Side-chain swaps in a nanobody against Streptomyces acylphosphatase

The surface that this nanobody covered on Streptomyces acylphosphatase took in a helix, the loop after it and the neighbouring beta strands. All structures and binding effects described here were computed, not measured.

Target sequence: MPIQRHVHVRGLVQGVYYRDTCRQLAEESGVTGWVRNLHNGDVEAVFEGASSKVARLVRWAAAGPGAAEVTGCTVAPEEPEGHGDFRILPDARPAQPPA

Starting nanobody: QLQLVESGGGLVQAGGSLRLSCTASGSLAQMGWFRQGPGKEREFVASIDLEDGDIYYADSVKGRFTISRDNAKNTLYLQMNSLKSEDTAVYYCAAFAALPGGRAELHWGKGTRVTVSS

Modelled complex:
């Protein structure tokens, strides 16, 4: 059965080919979902697929590509959503504090 | 708060062996080893899932490295045999600390340097 993981990566993780490398590895592994930059400098991703393949992508995401310096990474389980491919999504704003 | 303390790095001749240790505090879902060689990406080496005992290796180390744990000492080991110059790197212990809601947070050790000379 497929699983899904939501990953939030912090550090020096933008401008280092993180999203492109992530997409290539996901496509090679048959993992679906998405990756995007956040306006606060972080990267956010969702990985869906076979448990061993998703676990492998999460491990890669924790290290990032060679120019990245990952200082934090949070992983959360989610119900599979049925993603059909792996996409790079538009940049998103971080959550805003309540007024 | 989670602490990860690595030891066992050093200088070794090609073909030799080293054993790395990482002692952790706290409640963990997974532990493992990553490495970063000179001018290279930080890469996964090996991990063990502490819930079901599943073990994973990077292809580059399979058959040469063995990951294991001692639950009584809360210690992770990496036995590295048949070392090659390409194994020269800083080796990092990594752990996912358990958080509420089934979440996990990555923690890194400070690293221990392994140098393999030819």
């Amino acid at each position: 059965m497929p699983i899904q993981r939501h990953v939030h990566v912090r550090g020096l993780v933008q401008g280092v080919y993180y999203r492109d490398t992530c997409r290539q590895l996901a496509e090679e592994s048959g993992v679906t979902g998405w990756v995007r930059n956040l306006h606060n400098g972080d990267v956010e991703a969702v990985f869906e697929g076979a448990s061993s393949k998703v676990a492998r992508l999460v491990r890669w995401a924790a290290a990032g590509p060679g120019a990245a310096e990952v200082t934090g990474c949070t992983v959360a389980p989610e119900e599979p959503e049925g993603h059909g491919d792996f996409r790079i999504l538009p940049d998103a704003r971080p959550a805003q504090p309540p007024a | 708060q989670l602490q990860l303390v690595e030891s066992g790095g050093g200088l070794v001749q090609a073909g030799g062996s080293l054993r790395l240790s990482c002692t952790a505090s706290g409640s963990l879902a997974q532990m493992g080893w990553f490495r970063q060689g000179p001018g290279k990406e930080r890469e996964f080496v090996a991990s063990i899932d502490l819930e079901d005992g599943d073990i994973y290796y990077a292809d580059s180390v399979k058959g040469r490295f063995t990951i294991s744990r001692d639950n009584a000492k809360n210690t992770l080991y990496l036995q590295m045999n048949s070392l090659k110059s390409e194994d020269t790197a800083v080796y990092y212990c990594a752990a996912f600390a358990a958080l509420p809601g089934g979440r996990a947070e990555l923690h890194w050790g400070k690293g221990t340097r392994v140098t393999v000379s030819s």

Residues were numbered sequentially along each chain, not by an antibody scheme. Every swap was in the binder, and each mutant was compared with the baseline, the best design up to that point.

The predicted outcome of Arg103Ile with Glu105Tyr, both in the binder's CDR3 loop, was a large loss of binding. Arg103 had rested against target Ala76, while Glu105 had formed a salt bridge with target Arg10 and hydrogen bonds to target Thr74 and the Cys73 backbone. The mutant could not be placed reliably, perhaps partly because tyrosine lacks the charge to pair with arginine.

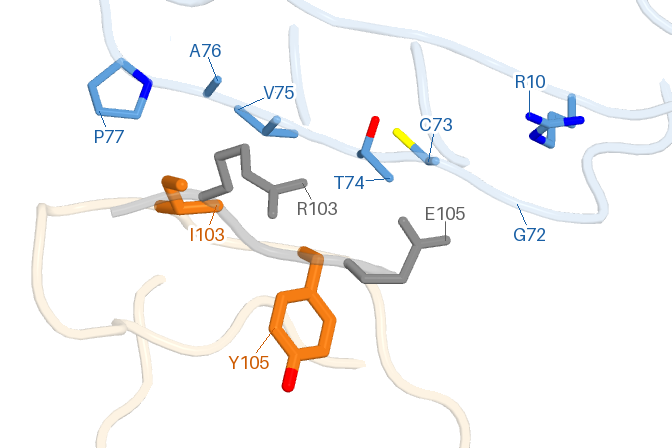
Arg103Ile and Glu105Tyr near target Arg10, Thr74 and Ala76, with old side chains gray, new ones orange and target residues blue. Each close-up shows one of several predicted models, with close polar atoms joined by dashes; the text follows the consensus of the predictions, so the two can differ.

For Phe96Met with Leu106Met, the computed verdict was much weaker binding. In the baseline CDR3, Phe96 lay against target Val75, and Leu106 against target Ala62 and Cys73. No dependable pose emerged, suggesting that flexible methionines could not substitute on hydrophobicity alone.

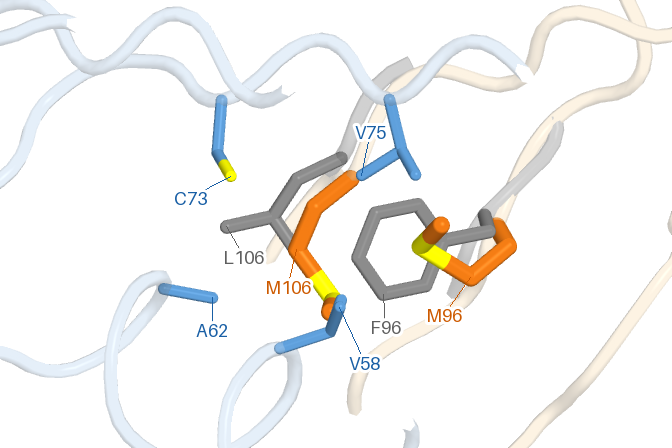
Phe96Met and Leu106Met near target Val58, Ala62, Cys73 and Val75.

Our model suggested that Arg103Ile with Glu105Leu hindered recognition of the target. Ile103 still met target Ala76 and Leu105 still met target Thr74, but the glutamate's salt bridge and hydrogen bonds were gone, a likely cause. Alongside the same Ile103, leucine at 105 cost less than tyrosine had.

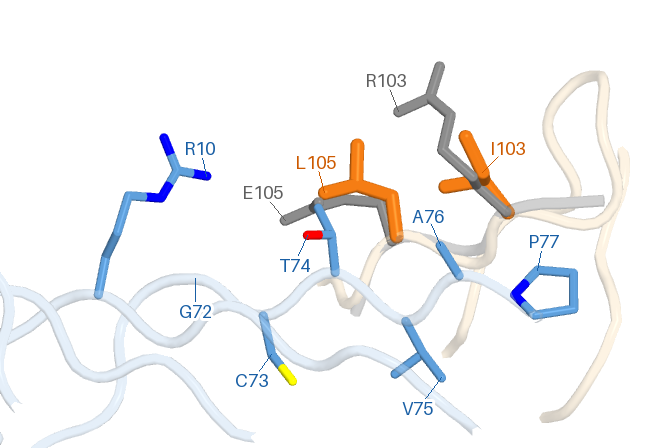
Arg103Ile and Glu105Leu near target Arg10, Thr74 and Ala76.

The expected result of Ser47Gly with Gly101Arg was a gain in binding. At the start of CDR2, glycine gave up a marginal contact with target Arg59. In CDR3, Arg101 grazed target Pro77 as Gly101 had, and also brushed target Pro98 and Ala99. Such faint contacts did not explain the gain. Both swaps entered the baseline.

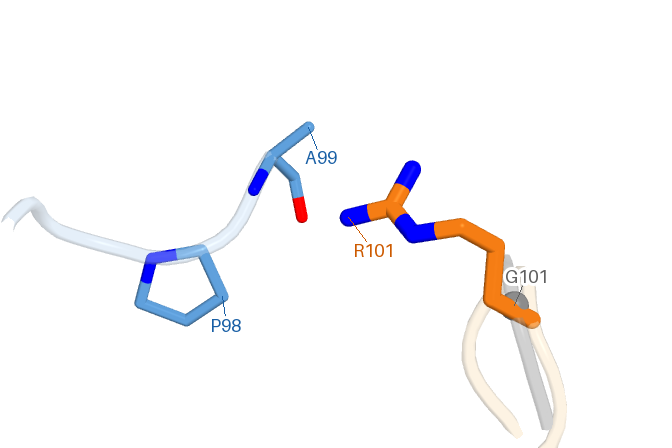
Gly101Arg near target Pro98 and Ala99.

On Phe96Val with Arg103Leu, the modelled verdict was that binding worsened sharply. The old side chains had covered target Val75 and Ala76, and the mutant had no trustworthy placement. Valine may have been too short to replace the ring.

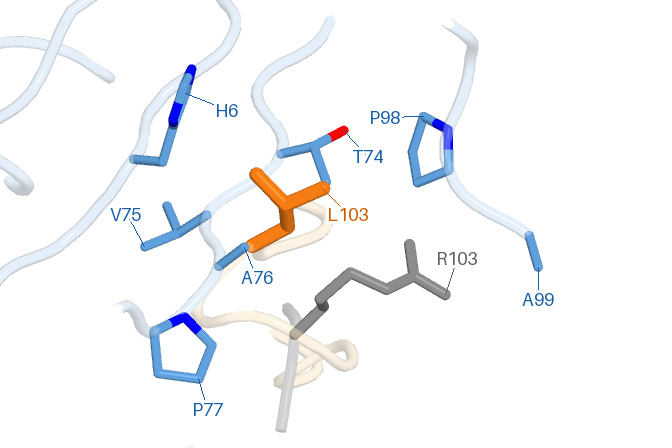
Arg103Leu overlaid on the baseline pose, near target Val75, Ala76 and Pro77.

The model indicated that Gln30Phe with Leu106Ala greatly enhanced recognition. In CDR1, Gln30 had made no stable contact, whereas Phe30 lay against target Arg59, whose flat, charged end can suit an aromatic ring. Ala106 surrendered leucine's packing on target Ala62 and Cys73 but kept the backbone hydrogen bond to Cys73. Binder Trp108 now reached target Ala62 and Ala63, and binder Phe96 reached target Val58. The smaller residue may have let these rings settle against the helix, though neither swap was tested alone. Both joined the baseline.

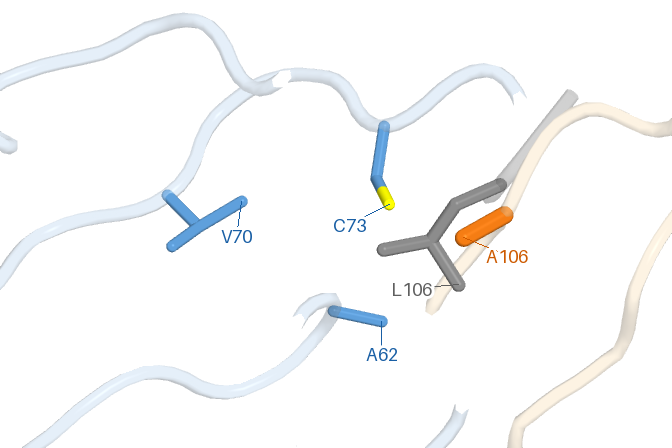
Leu106Ala near target Ala62, Val70 and Cys73.

The predicted effect of Gly102Asp with Glu105Arg was a steep loss of binding. Gly102 had only skimmed target Val75 and Pro77, but Glu105 had paired with target Arg10. No reliable complex resulted, plausibly because two positive charges would now face each other.

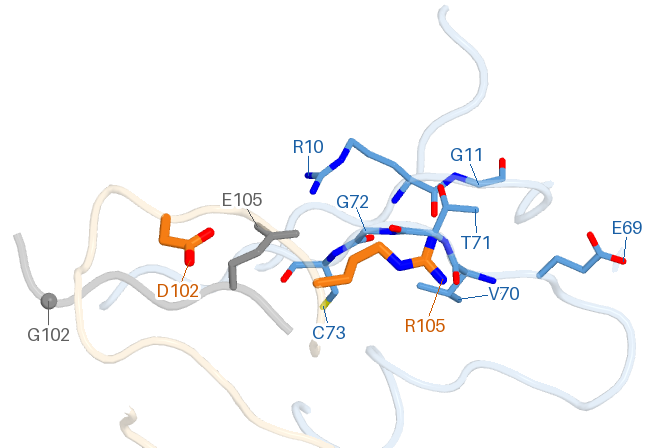
Gly102Asp and Glu105Arg overlaid on the baseline pose, near target Arg10, Gly72 and Cys73.

For Phe96Lys with Arg101Trp, the computed verdict was far poorer binding. Phe96 had sat against target Val58 and Val75, while Arg101 had hardly reached target Pro77. The mutant's position was uncertain, and burying a charged lysine between valines seemed the likelier problem.

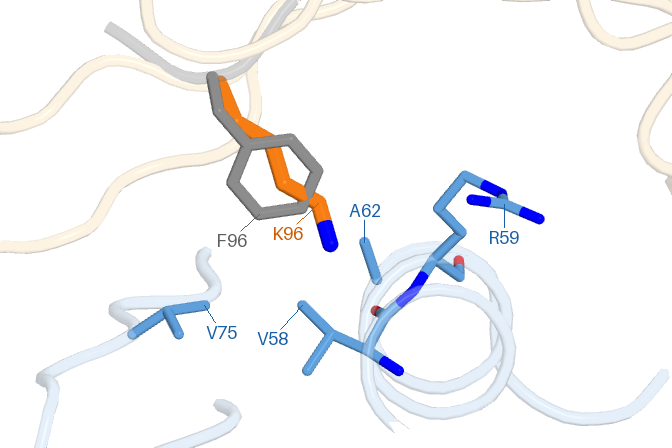
Phe96Lys overlaid on the baseline pose, near target Val58, Ala62 and Val75.

Our model suggested that Phe30Leu with Glu105Tyr severely hindered recognition. The swaps removed both the ring on target Arg59 and the charge facing target Arg10. Either loss could have explained why no convincing pose remained.

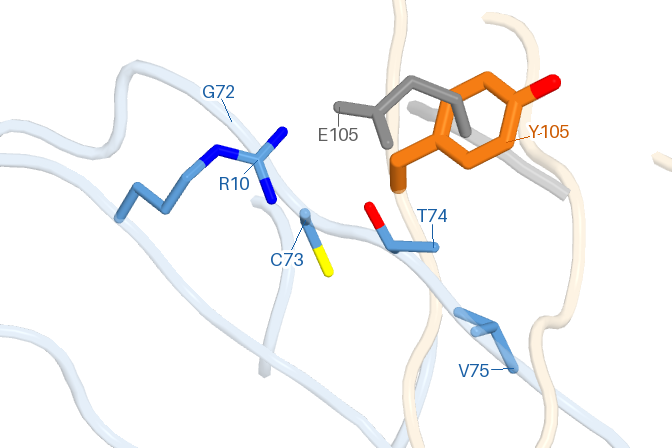
Glu105Tyr overlaid on the baseline pose, near target Arg10, Cys73 and Thr74.

The modelled outcome of Phe30Leu with Ala106Leu was a large drop in binding. Leu106 regained its packing on target Ala62 and Cys73, but Leu30 made no lasting contact and the nanobody shifted. Binder Phe34 left target Arg59, binder Phe96 left target Val58, and binder Glu41 lost its hydrogen bond to the target's Gly66 backbone. Losses across the interface apparently outweighed the local gain.

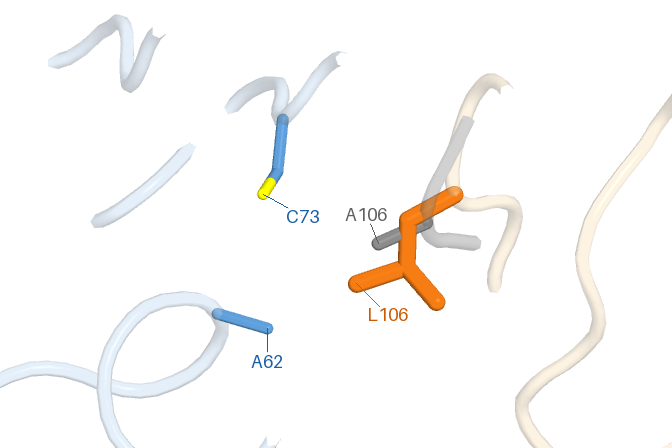
Ala106Leu near target Ala62 and Cys73.

With Phe96Tyr and Ala104Phe, the verdict on predicted binding was much worse. Phe96 had touched target Val58 and Val75, and Ala104 had bonded backbone to backbone with that same Val75. The mutant found no clear pose. A hydroxyl may have suited the valines poorly, or the new ring at 104 may have disturbed the backbone pairing.

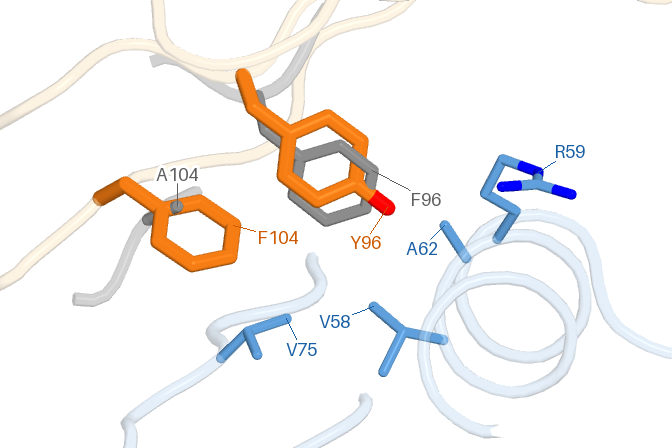
Phe96Tyr and Ala104Phe overlaid on the baseline pose, near target Val58, Ala62 and Val75.

The model indicated that Phe30Ile with Arg101Ile strongly impaired recognition. Phe30 had leaned on target Arg59, while Arg101 had merely brushed target Pro77. The mutant could not be positioned with confidence, consistent with a branched side chain being a poor stand-in for the ring at 30.

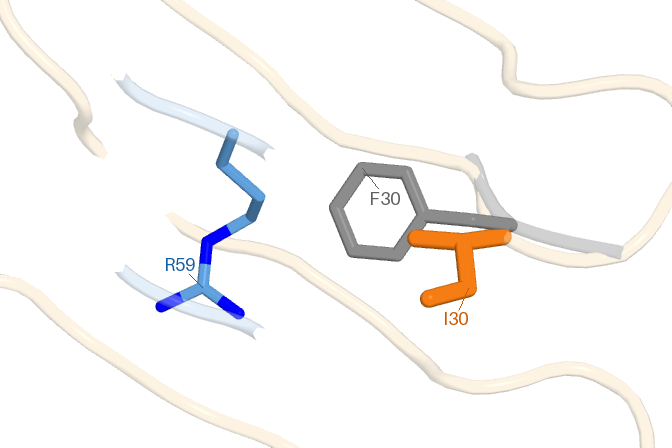
Phe30Ile overlaid on the baseline pose, near target Arg59.

The expected result of Arg101Ser with Arg103Glu was a heavy loss of binding. Arg101 had lightly touched target Pro77, and Arg103 had lain along target Ala76. Neither had formed a salt bridge, so the contacts did not readily explain why this change of charge left no credible pose.

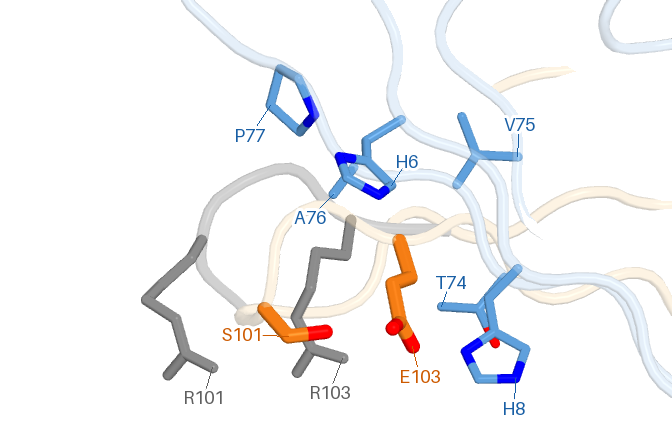
Arg101Ser and Arg103Glu overlaid on the baseline pose, near target His6, His8, Ala76 and Pro77.

For Tyr56Gln with Phe96Arg, the computed verdict was greatly weakened binding. Tyr56, at the far edge of CDR2, had only grazed target Ser52 and Arg59. Arg96 would bring a charge to target Val58 and Val75 in place of the ring, the more probable reason that no reliable placement was found.

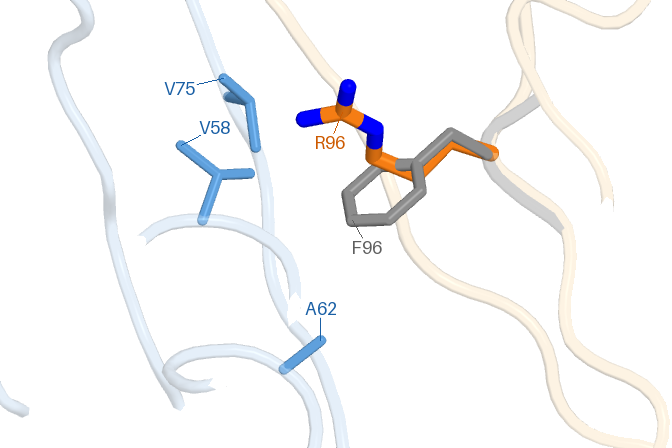
Phe96Arg overlaid on the baseline pose, near target Val58, Ala62 and Val75.

Our model suggested that Arg101Gly with Ala106Leu, both returns to starting residues, badly hindered recognition. Gly101 still skimmed target Pro77. Leu106 again pressed on target Ala62 and Cys73, while binder Trp108 lost its contact with that alanine. New packing of binder Tyr56 on target Ser52 and Arg59, and of binder Phe96 on target Cys73, did not compensate. Leucine may have crowded the tryptophan away, although the swap at 101 could also have contributed.

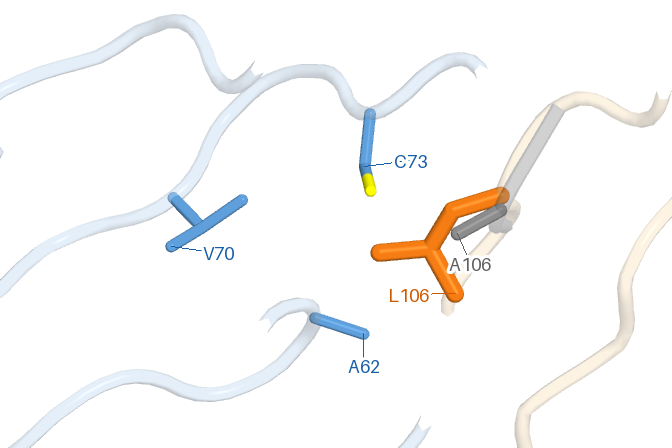
Ala106Leu near target Ala62, Val70 and Cys73.

The predicted outcome of Arg103Gly with Ala106Trp was a major loss of binding. Glycine removed the side chain that had met target Ala76, and tryptophan was probably too bulky where Ala106 had bonded to the target's Cys73 backbone. No dependable complex emerged.

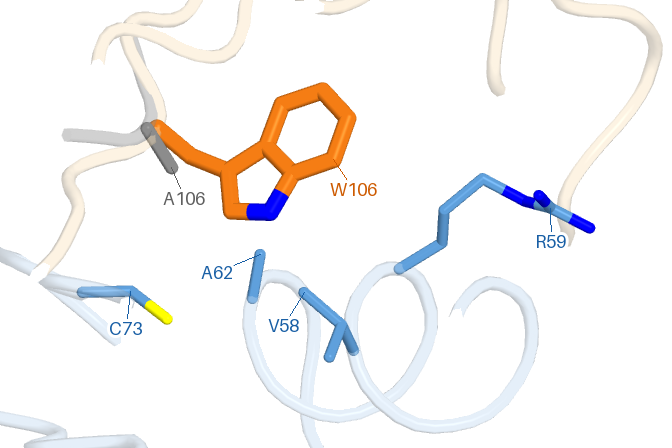
Ala106Trp overlaid on the baseline pose, near target Val58, Ala62 and Cys73.

On Leu99His with Arg103Glu, the modelled verdict was far weaker binding. In CDR3, Leu99 had scarcely met target Thr74, while Arg103 had rested on target Ala76. The pose was uncertain, as with the earlier Glu103 mutant, which cast suspicion on the glutamate without isolating it.

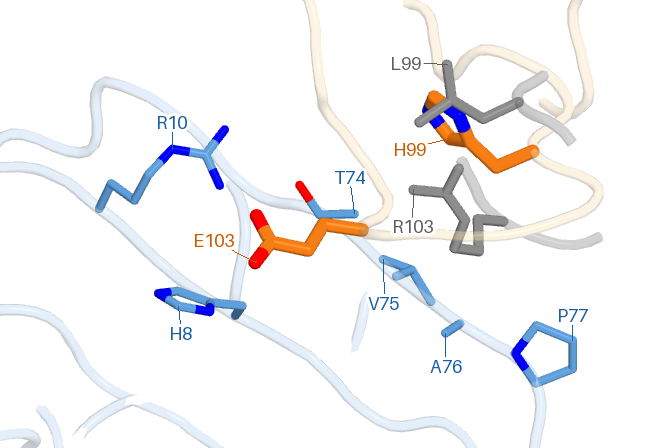
Leu99His and Arg103Glu overlaid on the baseline pose, near target Arg10, Thr74 and Ala76.

The best design overall carried Gln30Phe, Ser47Gly, Gly101Arg and Leu106Ala, and was predicted to bind far better than the starting nanobody, in a confidently modelled pose.

Final nanobody: QLQLVESGGGLVQAGGSLRLSCTASGSLAFMGWFRQGPGKEREFVAGIDLEDGDIYYADSVKGRFTISRDNAKNTLYLQMNSLKSEDTAVYYCAAFAALPRGRAEAHWGKGTRVTVSS

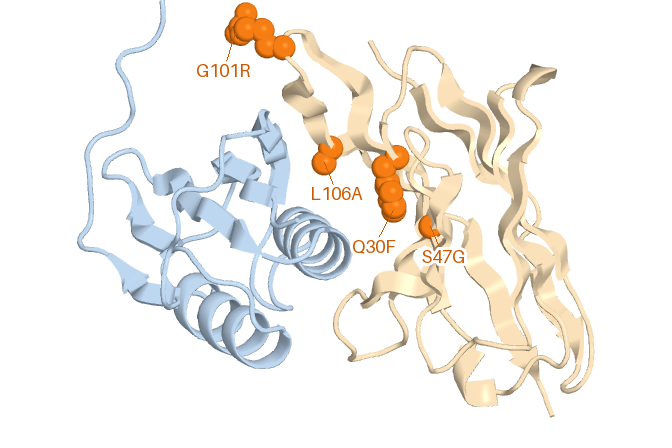
The whole final complex, with the target pale blue, the binder pale orange and side chains that differ from the start as orange spheres.

The predictions favored a binder that paired with the target's strand and laid aromatic rings against its helix. Along the strand, binder Ala104 and Ala106 bonded to the backbone of target Val75 and Cys73, binder Arg103 covered target Ala76, and the acidic binder Glu105 engaged target Thr74 and nearby Arg10. On the helix, binder Phe30 met target Arg59 and binder Trp108 met target Ala62 and Ala63, while binder Phe96 bridged target Val58 and Val75. The binder's framework residues Phe34, Glu41, Arg42 and Phe44, never varied, completed the cover of the helix and loop.

Because swaps always came in pairs, preferences at single positions remained inferences. The predictions favored phenylalanine at binder positions 30 and 96, arginine at 103, glutamate at 105 and small side chains at 104 and 106. They argued against trading either phenylalanine for an aliphatic side chain, putting charge or a hydroxyl at 96, placing an acid at 103, removing or reversing the charge at 105, and adding bulk where the two backbones paired.